# Mutations in an antibody Fv against acyl carrier protein

The target was acyl carrier protein from Paenibacillus.

Target sequence: MTLKEIVADILAIPDKETIHEDLSPQNAPEWTSLKHIKLITTIEDTYKVKFSFKEVKSLKNLAAFITVLKSKGVSNEIFE

Starting Fv, with heavy (H:) and light (L:) chains each numbered sequentially: VH: QVQLQESGPGLVKPSETLSLTCTVSGFSIHVNLVHWVRQAPGKGLEWLGVIGGDDFKFYNTPFTSRLTISVDTSKNQFSLKLSSVTAADTAVYYCAREEDWSFDHWGQGTLVTVSS VL: EIVLTQSPDFQSVTPKEKVTITCRASQSDGWDIHWYQQKPDQSPKLLIKHTSELASGIPSRFSGSGSGTDFTLTINSLEAEDAATYYCQQQDKIVATFGQGTKLEIK

Backbone model:
Amino acid sequence: MTLKEIVADILAIPDKETIHEDLSPQNAPEWTSLKHIKLITTIEDTYKVKFSFKEVKSLKNLAAFITVLKSKGVSNEIFE
Amino acid sequence: QVQLQESGPGLVKPSETLSLTCTVSGFSIHVNLVHWVRQAPGKGLEWLGVIGGDDFKFYNTPFTSRLTISVDTSKNQFSLKLSSVTAADTAVYYCAREEDWSFDHWGQGTLVTVSS
Amino acid sequence: EIVLTQSPDFQSVTPKEKVTITCRASQSDGWDIHWYQQKPDQSPKLLIKHTSELASGIPSRFSGSGSGTDFTLTINSLEAEDAATYYCQQQDKIVATFGQGTKLEIK
Repeated sequence: MTLKEIVADILAIPDKETIHEDLSPQNAPEWTSLKHIKLITTIEDTYKVKFSFKEVKSLKNLAAFITVLKSKGVSNEIFE
Repeated sequence: QVQLQESGPGLVKPSETLSLTCTVSGFSIHVNLVHWVRQAPGKGLEWLGVIGGDDFKFYNTPFTSRLTISVDTSKNQFSLKLSSVTAADTAVYYCAREEDWSFDHWGQGTLVTVSS
Repeated sequence: EIVLTQSPDFQSVTPKEKVTITCRASQSDGWDIHWYQQKPDQSPKLLIKHTSELASGIPSRFSGSGSGTDFTLTINSLEAEDAATYYCQQQDKIVATFGQGTKLEIK
């Protein structure tokens, strides 16, 4: 399951192809506090990774998720 | 104006189930998480768990076998059930809204006494 | 699991004095802490979030600082209405942990 698919599902975005790396709570009203926690926990479970506190604090937009996940060695296919 | 209000019976018998509700207003239950926290008389704050309007939830480890937290979106209500209660469960029970990783609004609390 | 230990447990204080309360985390993962004030027979009230940011409506005599495992709440000129119990709190994504509390009483 790709990262864009997870984001589209959790945020209820109809077309995942409209999702840009700049997507954030500031420019996406769908990205509520509830959804932010669900994104973190779902991503951890799906990709079998754990975010540290420092990493969680850095997750301010989709680009930040991508950067941290790449540093954890997840497959490049999930970023499609 | 954000408001949370706990309600439920003030007295529960040992071994029975404690049931509480938290009614919220002034914010969307689909936007913010709501936490349950309790405080035994003369003691500190103890976190019980968290719930969101889409029934996302997580329980503090000591309570996983006894605690159930739920939401009724049509009533803007969260519910807490704690089974097999003892005197150690006597406390004031609070619900609180999480915003930006902290609890910015709290209910007034409701005292539940577990006594024969 | 993070344990937050506050110091002191209790302090008798004089109005207009500077009061310092500490909170120590058992681990340092860079998490912020938050401070709550609870007056007798009242609900907790958010005082400081993210270690040093005053919550809405909180007087400027309150301040917070710290990093790593050591955090401090300061009341620069204590007022009688500040008699309360103070709790630090840390949240690891979902799980919240509170310190045991520090009770301030007026002499």

Every structure and binding outcome described here was computed, not measured.

## L:D29I

L:Asp29, in CDR-L1, only grazed the target's Phe53 (target residues carry no prefix). With L:D29I in place, the binder was predicted to bind more loosely. The model could not place it reliably, so there were no new contacts to interpret. The starting Fv remained the working design.

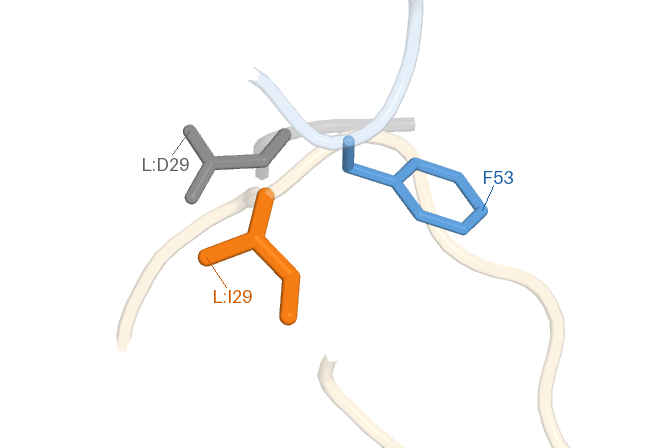
L:D29I laid onto the earlier pose near Phe53, with the old side chain gray, the new one orange and the target blue. These views use one predicted model apiece and draw its polar contacts as dashes; a bond that most other predictions lack is treated as absent in the text.

## L:W31M

L:Trp31, in CDR-L1, rested against Phe53 and Val56. Computationally, the binder carrying L:W31M bound better than the working design, and the mutation was kept. Methionine retained only Phe53, while L:Ile2 gained contact with Phe53, L:Asp29 with Ser52 and H:Phe56 with Leu34. A slimmer, flexible side chain probably let its neighbours settle closer.

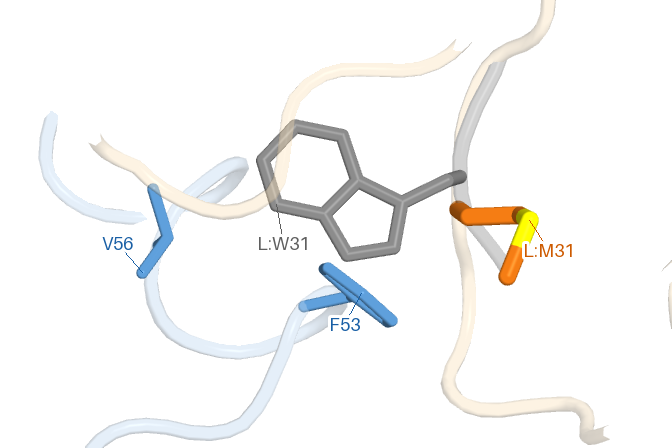
L:W31M with target Phe53 and Val56.

## H:L33M

H:Leu33, in CDR-H1, lay against Leu34 and Ile37 on a target helix. Given H:L33M, the model expected greatly diminished binding. No dependable bound arrangement emerged. Methionine is also hydrophobic, so leucine's branched shape may have mattered.

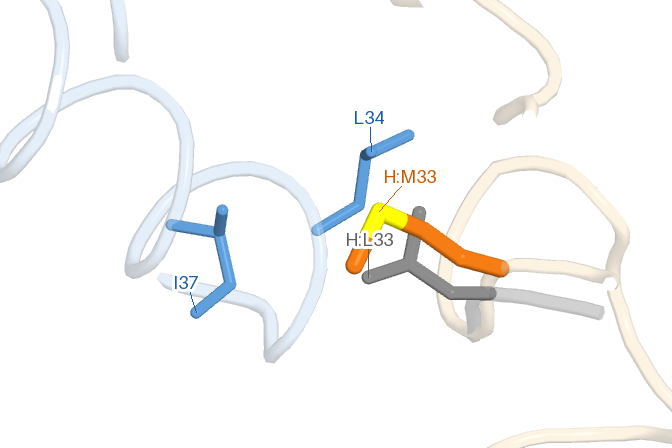
H:L33M with target Leu34 and Ile37.

## L:G30D

L:Gly30, in CDR-L1, brushed Phe53, Lys54 and Lys57. Under L:G30D, predicted affinity went up, and the mutation joined the working design. The aspartate packed against Lys54 and L:Lys93 against Phe51, although H:Phe56 left Leu34. A negative charge plausibly suited the nearby target lysines.

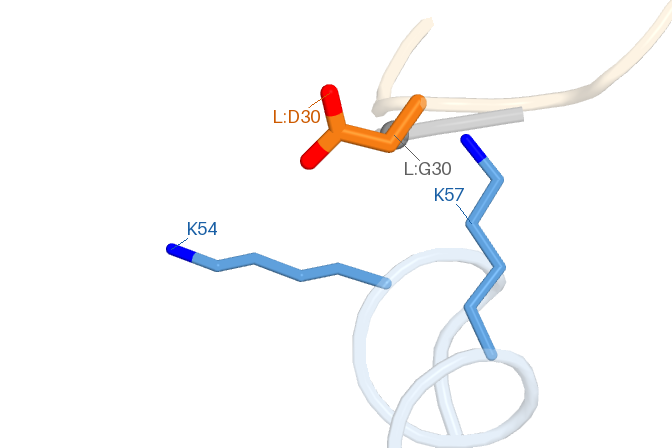
L:G30D with target Lys54 and Lys57.

## H:L33V

H:L33V shortened the leucine that touched Leu34 and Ile37. The mutant was expected to bind far less avidly than the working design. Its position on the target was uncertain. Together with the methionine result, this suggested a need for both leucine's reach and its shape.

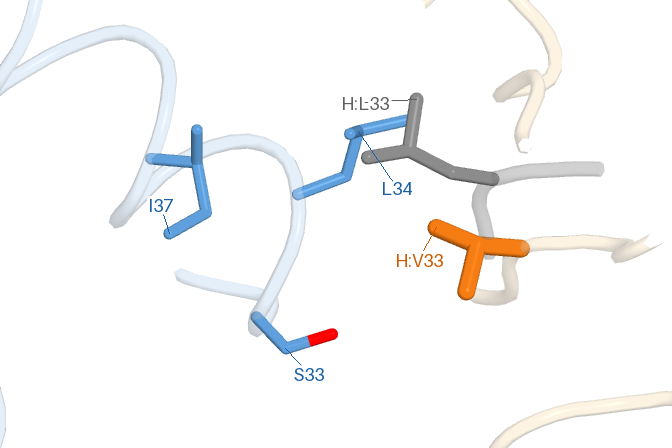
H:L33V with target Ser33, Leu34 and Ile37.

## H:I29L

H:Ile29, in CDR-H1, made only glancing contact with Leu34. Once H:I29L was introduced, the modelled binder held the target much more loosely. Leucine made no lasting target contact, while H:Phe56 regained Leu34. These contacts did not explain the loss; isoleucine may have supported the loop's shape.

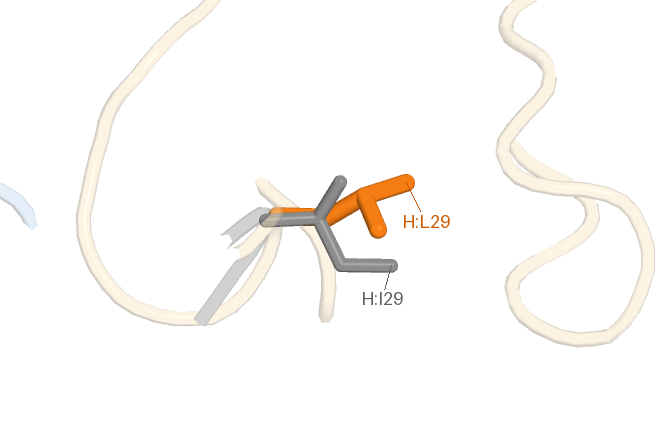
H:I29L, with no target residue close enough to draw.

## L:D29M

In the working design, L:Asp29 lightly touched Phe53 and Lys54. Computationally, the binder carrying L:D29M compared very unfavorably with that design. Methionine packed against Phe53, and H:Phe56 against Leu34, but the added packing apparently could not make up for removing the carboxylate.

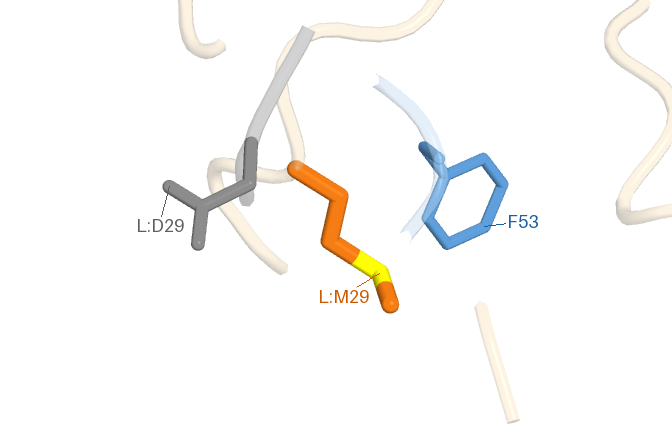
L:D29M with target Phe53.

## L:D29N

L:D29N replaced the same aspartate, at the edge of Phe53 and Lys54, with its neutral amide. Given this mutation, the model expected sharply diminished binding. Asparagine kept those faint contacts and H:Phe56 gained Leu34, but L:Lys93 lost its packing with Phe51. Because size hardly changed, charge was the likeliest cause.

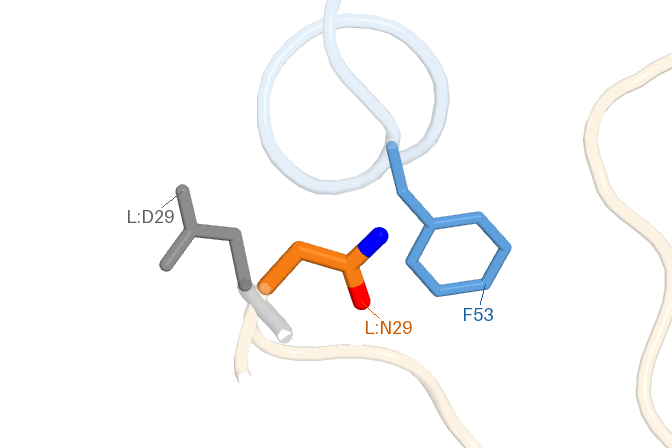
L:D29N with target Phe53.

## L:D29L

L:D29L put a branched hydrocarbon where aspartate had skimmed Phe53 and Lys54. Under this mutation, computed affinity went down steeply. Leucine found no stable partner on the target, though H:Phe56 picked up Leu34. The missing negative charge was again a plausible reason.

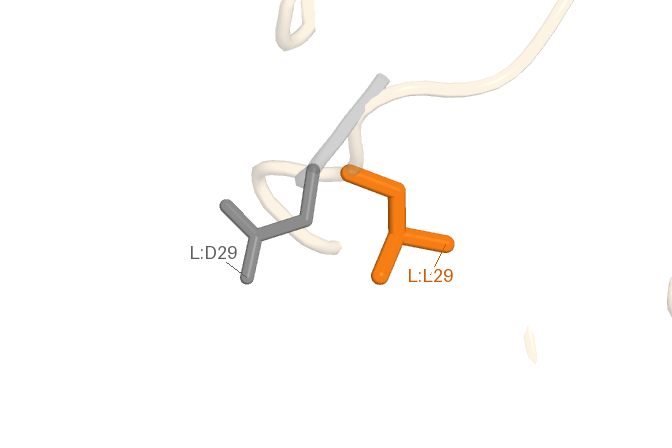
L:D29L, with the old binder laid onto the new pose and no target residue near enough to draw.

## H:V31D

H:Val31, in CDR-H1, packed against Thr32 and formed backbone-to-backbone hydrogen bonds with Ser33 and Leu34. The H:V31D mutant was predicted to bind much less avidly than the working design. Aspartate kept Thr32 and H:Phe56 gained Leu34, but the hydrogen bonds disappeared. Valine probably held the backbone in position to meet the start of the target helix.

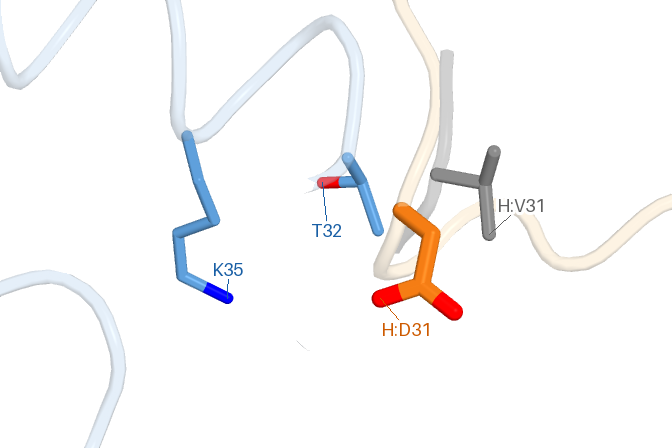
H:V31D with target Thr32 and Lys35.

## L:M31Y

L:Met31 sat against Phe53. Once L:M31Y was made, the binder was predicted to bind far more loosely. Tyrosine still touched Phe53, so the contacts alone gave no explanation. Like the original tryptophan, it may have been too bulky and rigid here.

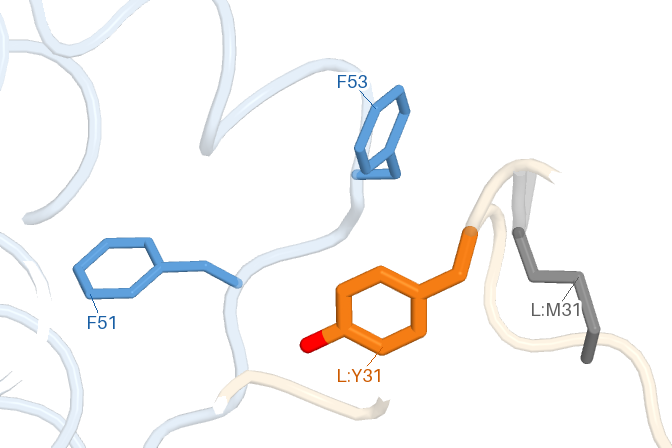
L:M31Y with target Phe51 and Phe53, the old binder laid onto the new pose.

## H:W101L

H:Trp101, in CDR-H3, covered Ile37, Ile40 and Val56. Computationally, the binder carrying H:W101L bound far worse than the working design. Leucine kept no consistent target contact. H:Leu33 also lost Ile37, and L:Lys93 its packing with Glu44 and Phe51, although H:Phe56 gained Leu34. The broad indole ring likely anchored the binder across hydrophobic surface that leucine could not span.

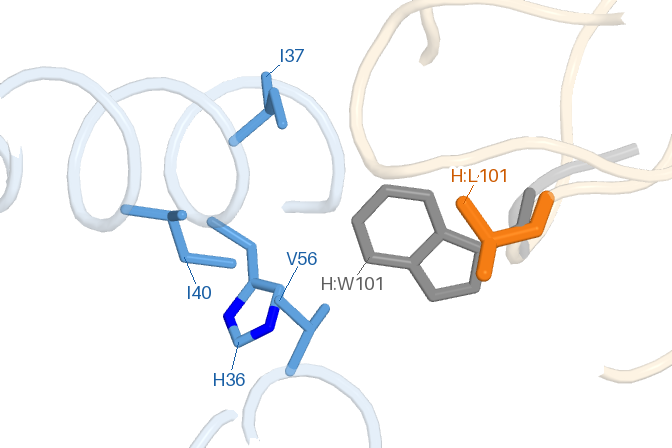
H:W101L with target His36, Ile37, Ile40 and Val56.

## L:I94V

L:Ile94, in CDR-L3, leaned on Thr41. Given L:I94V, the model expected improved binding, and this became the working design. Valine only skimmed Ile37 and Thr41, and L:Lys93 lost contact with Val56, but H:Asp54 gained a salt bridge to Lys35. Trimming a methyl group may have allowed a small shift that favored this charge pair.

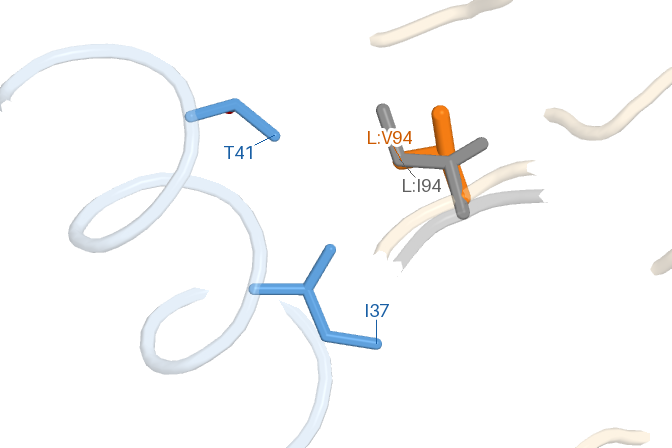
L:I94V with target Ile37 and Thr41.

## L:D29I in a new background

L:Asp29 by now packed against Phe53. Under L:D29I, predicted affinity fell sharply. Isoleucine also packed there, suggesting that touching the ring was no substitute for aspartate's charge.

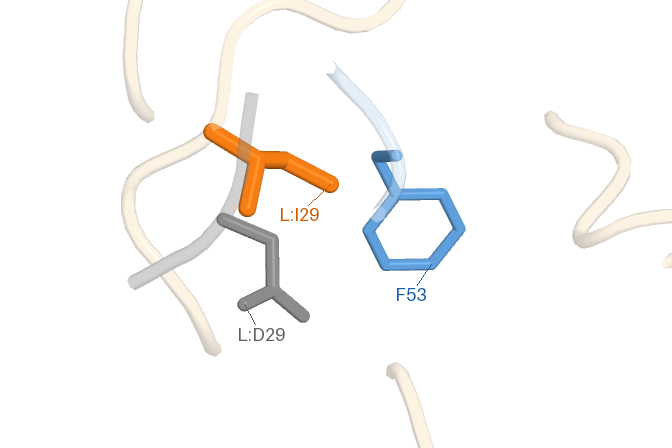
L:D29I with target Phe53.

## L:M31Y in a new background

L:Met31 still contacted Phe53. The L:M31Y mutant was expected to bind far less avidly than the working design. Tyrosine kept Phe53, L:Asp32 gained it and L:Lys93 regained Val56, but L:Ile2 and L:Asp92 both lost Phe53. The tyrosine ring may have crowded these neighbours away.

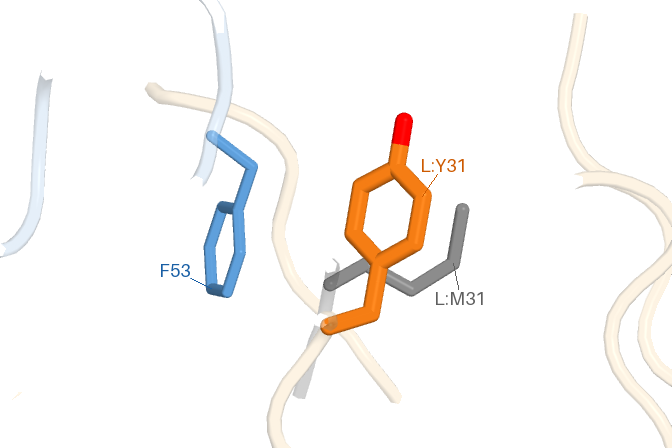
L:M31Y with target Phe53.

## H:D54W

H:Asp54, in CDR-H2, formed salt bridges with Lys35 and Lys38. With H:D54W in place, modelled binding was much looser. No trustworthy complex was obtained. A bulky, neutral ring presumably could not replace a carboxylate paired with lysines.

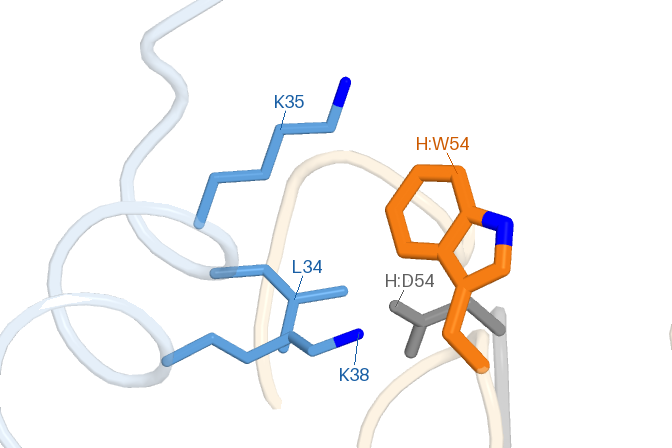
H:D54W with target Leu34, Lys35 and Lys38.

## L:D32N

L:Asp32, in CDR-L1, formed a salt bridge with Lys57. Computationally, the binder carrying L:D32N compared very poorly with the working design. Asparagine scarcely reached Lys57. Since the two side chains are similar in shape, the lost charge pair was the probable cause.

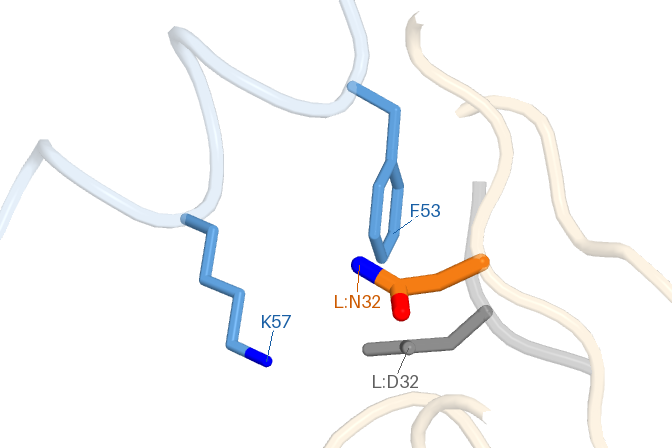
L:D32N with target Phe53 and Lys57.

## The resulting design

The best design combined L:W31M, L:G30D and L:I94V. It was predicted to bind far better than the starting Fv, and its interface was modelled with confidence.

Final sequence: VH: QVQLQESGPGLVKPSETLSLTCTVSGFSIHVNLVHWVRQAPGKGLEWLGVIGGDDFKFYNTPFTSRLTISVDTSKNQFSLKLSSVTAADTAVYYCAREEDWSFDHWGQGTLVTVSS VL: EIVLTQSPDFQSVTPKEKVTITCRASQSDDMDIHWYQQKPDQSPKLLIKHTSELASGIPSRFSGSGSGTDFTLTINSLEAEDAATYYCQQQDKVVATFGQGTKLEIK

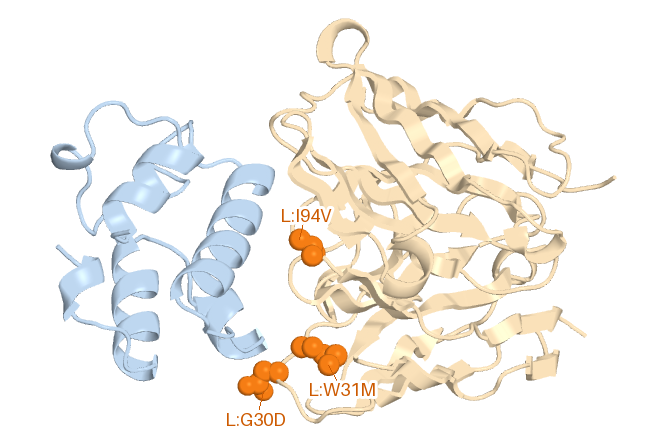
The whole final complex, with the target pale blue, the binder pale orange and side chains that differ from the start as orange spheres.

## What the predictions favored

On the heavy chain, the predictions favored closely fitted hydrophobic residues: a large aromatic at H:Trp101 over Ile37, Ile40 and Val56, and H:Leu33 against Leu34 and Ile37. H:Val31 supplied backbone hydrogen bonds, and H:Phe56, never varied, lay against Ile37 and Lys38. On the light chain, they preferred less bulk, with flexible L:Met31 beside Phe53 and small L:Val94 near Thr41.

Around this hydrophobic centre, they favored acids near the target's lysines: H:Asp54 for Lys35 and Lys38, and L:Asp29, L:Asp30 and L:Asp32 along the helix bearing Lys54 and Lys57. L:Lys93, also never varied, paired with Glu44 and hydrogen-bonded to the Phe51 backbone.

The predictions argued against removing the binder's interface acids, even for amides, and against placing an aromatic ring at L:Met31, shrinking H:Trp101 or putting aspartate at H:Val31. Even conservative hydrophobic swaps at H:Ile29 and H:Leu33 were strongly disfavored.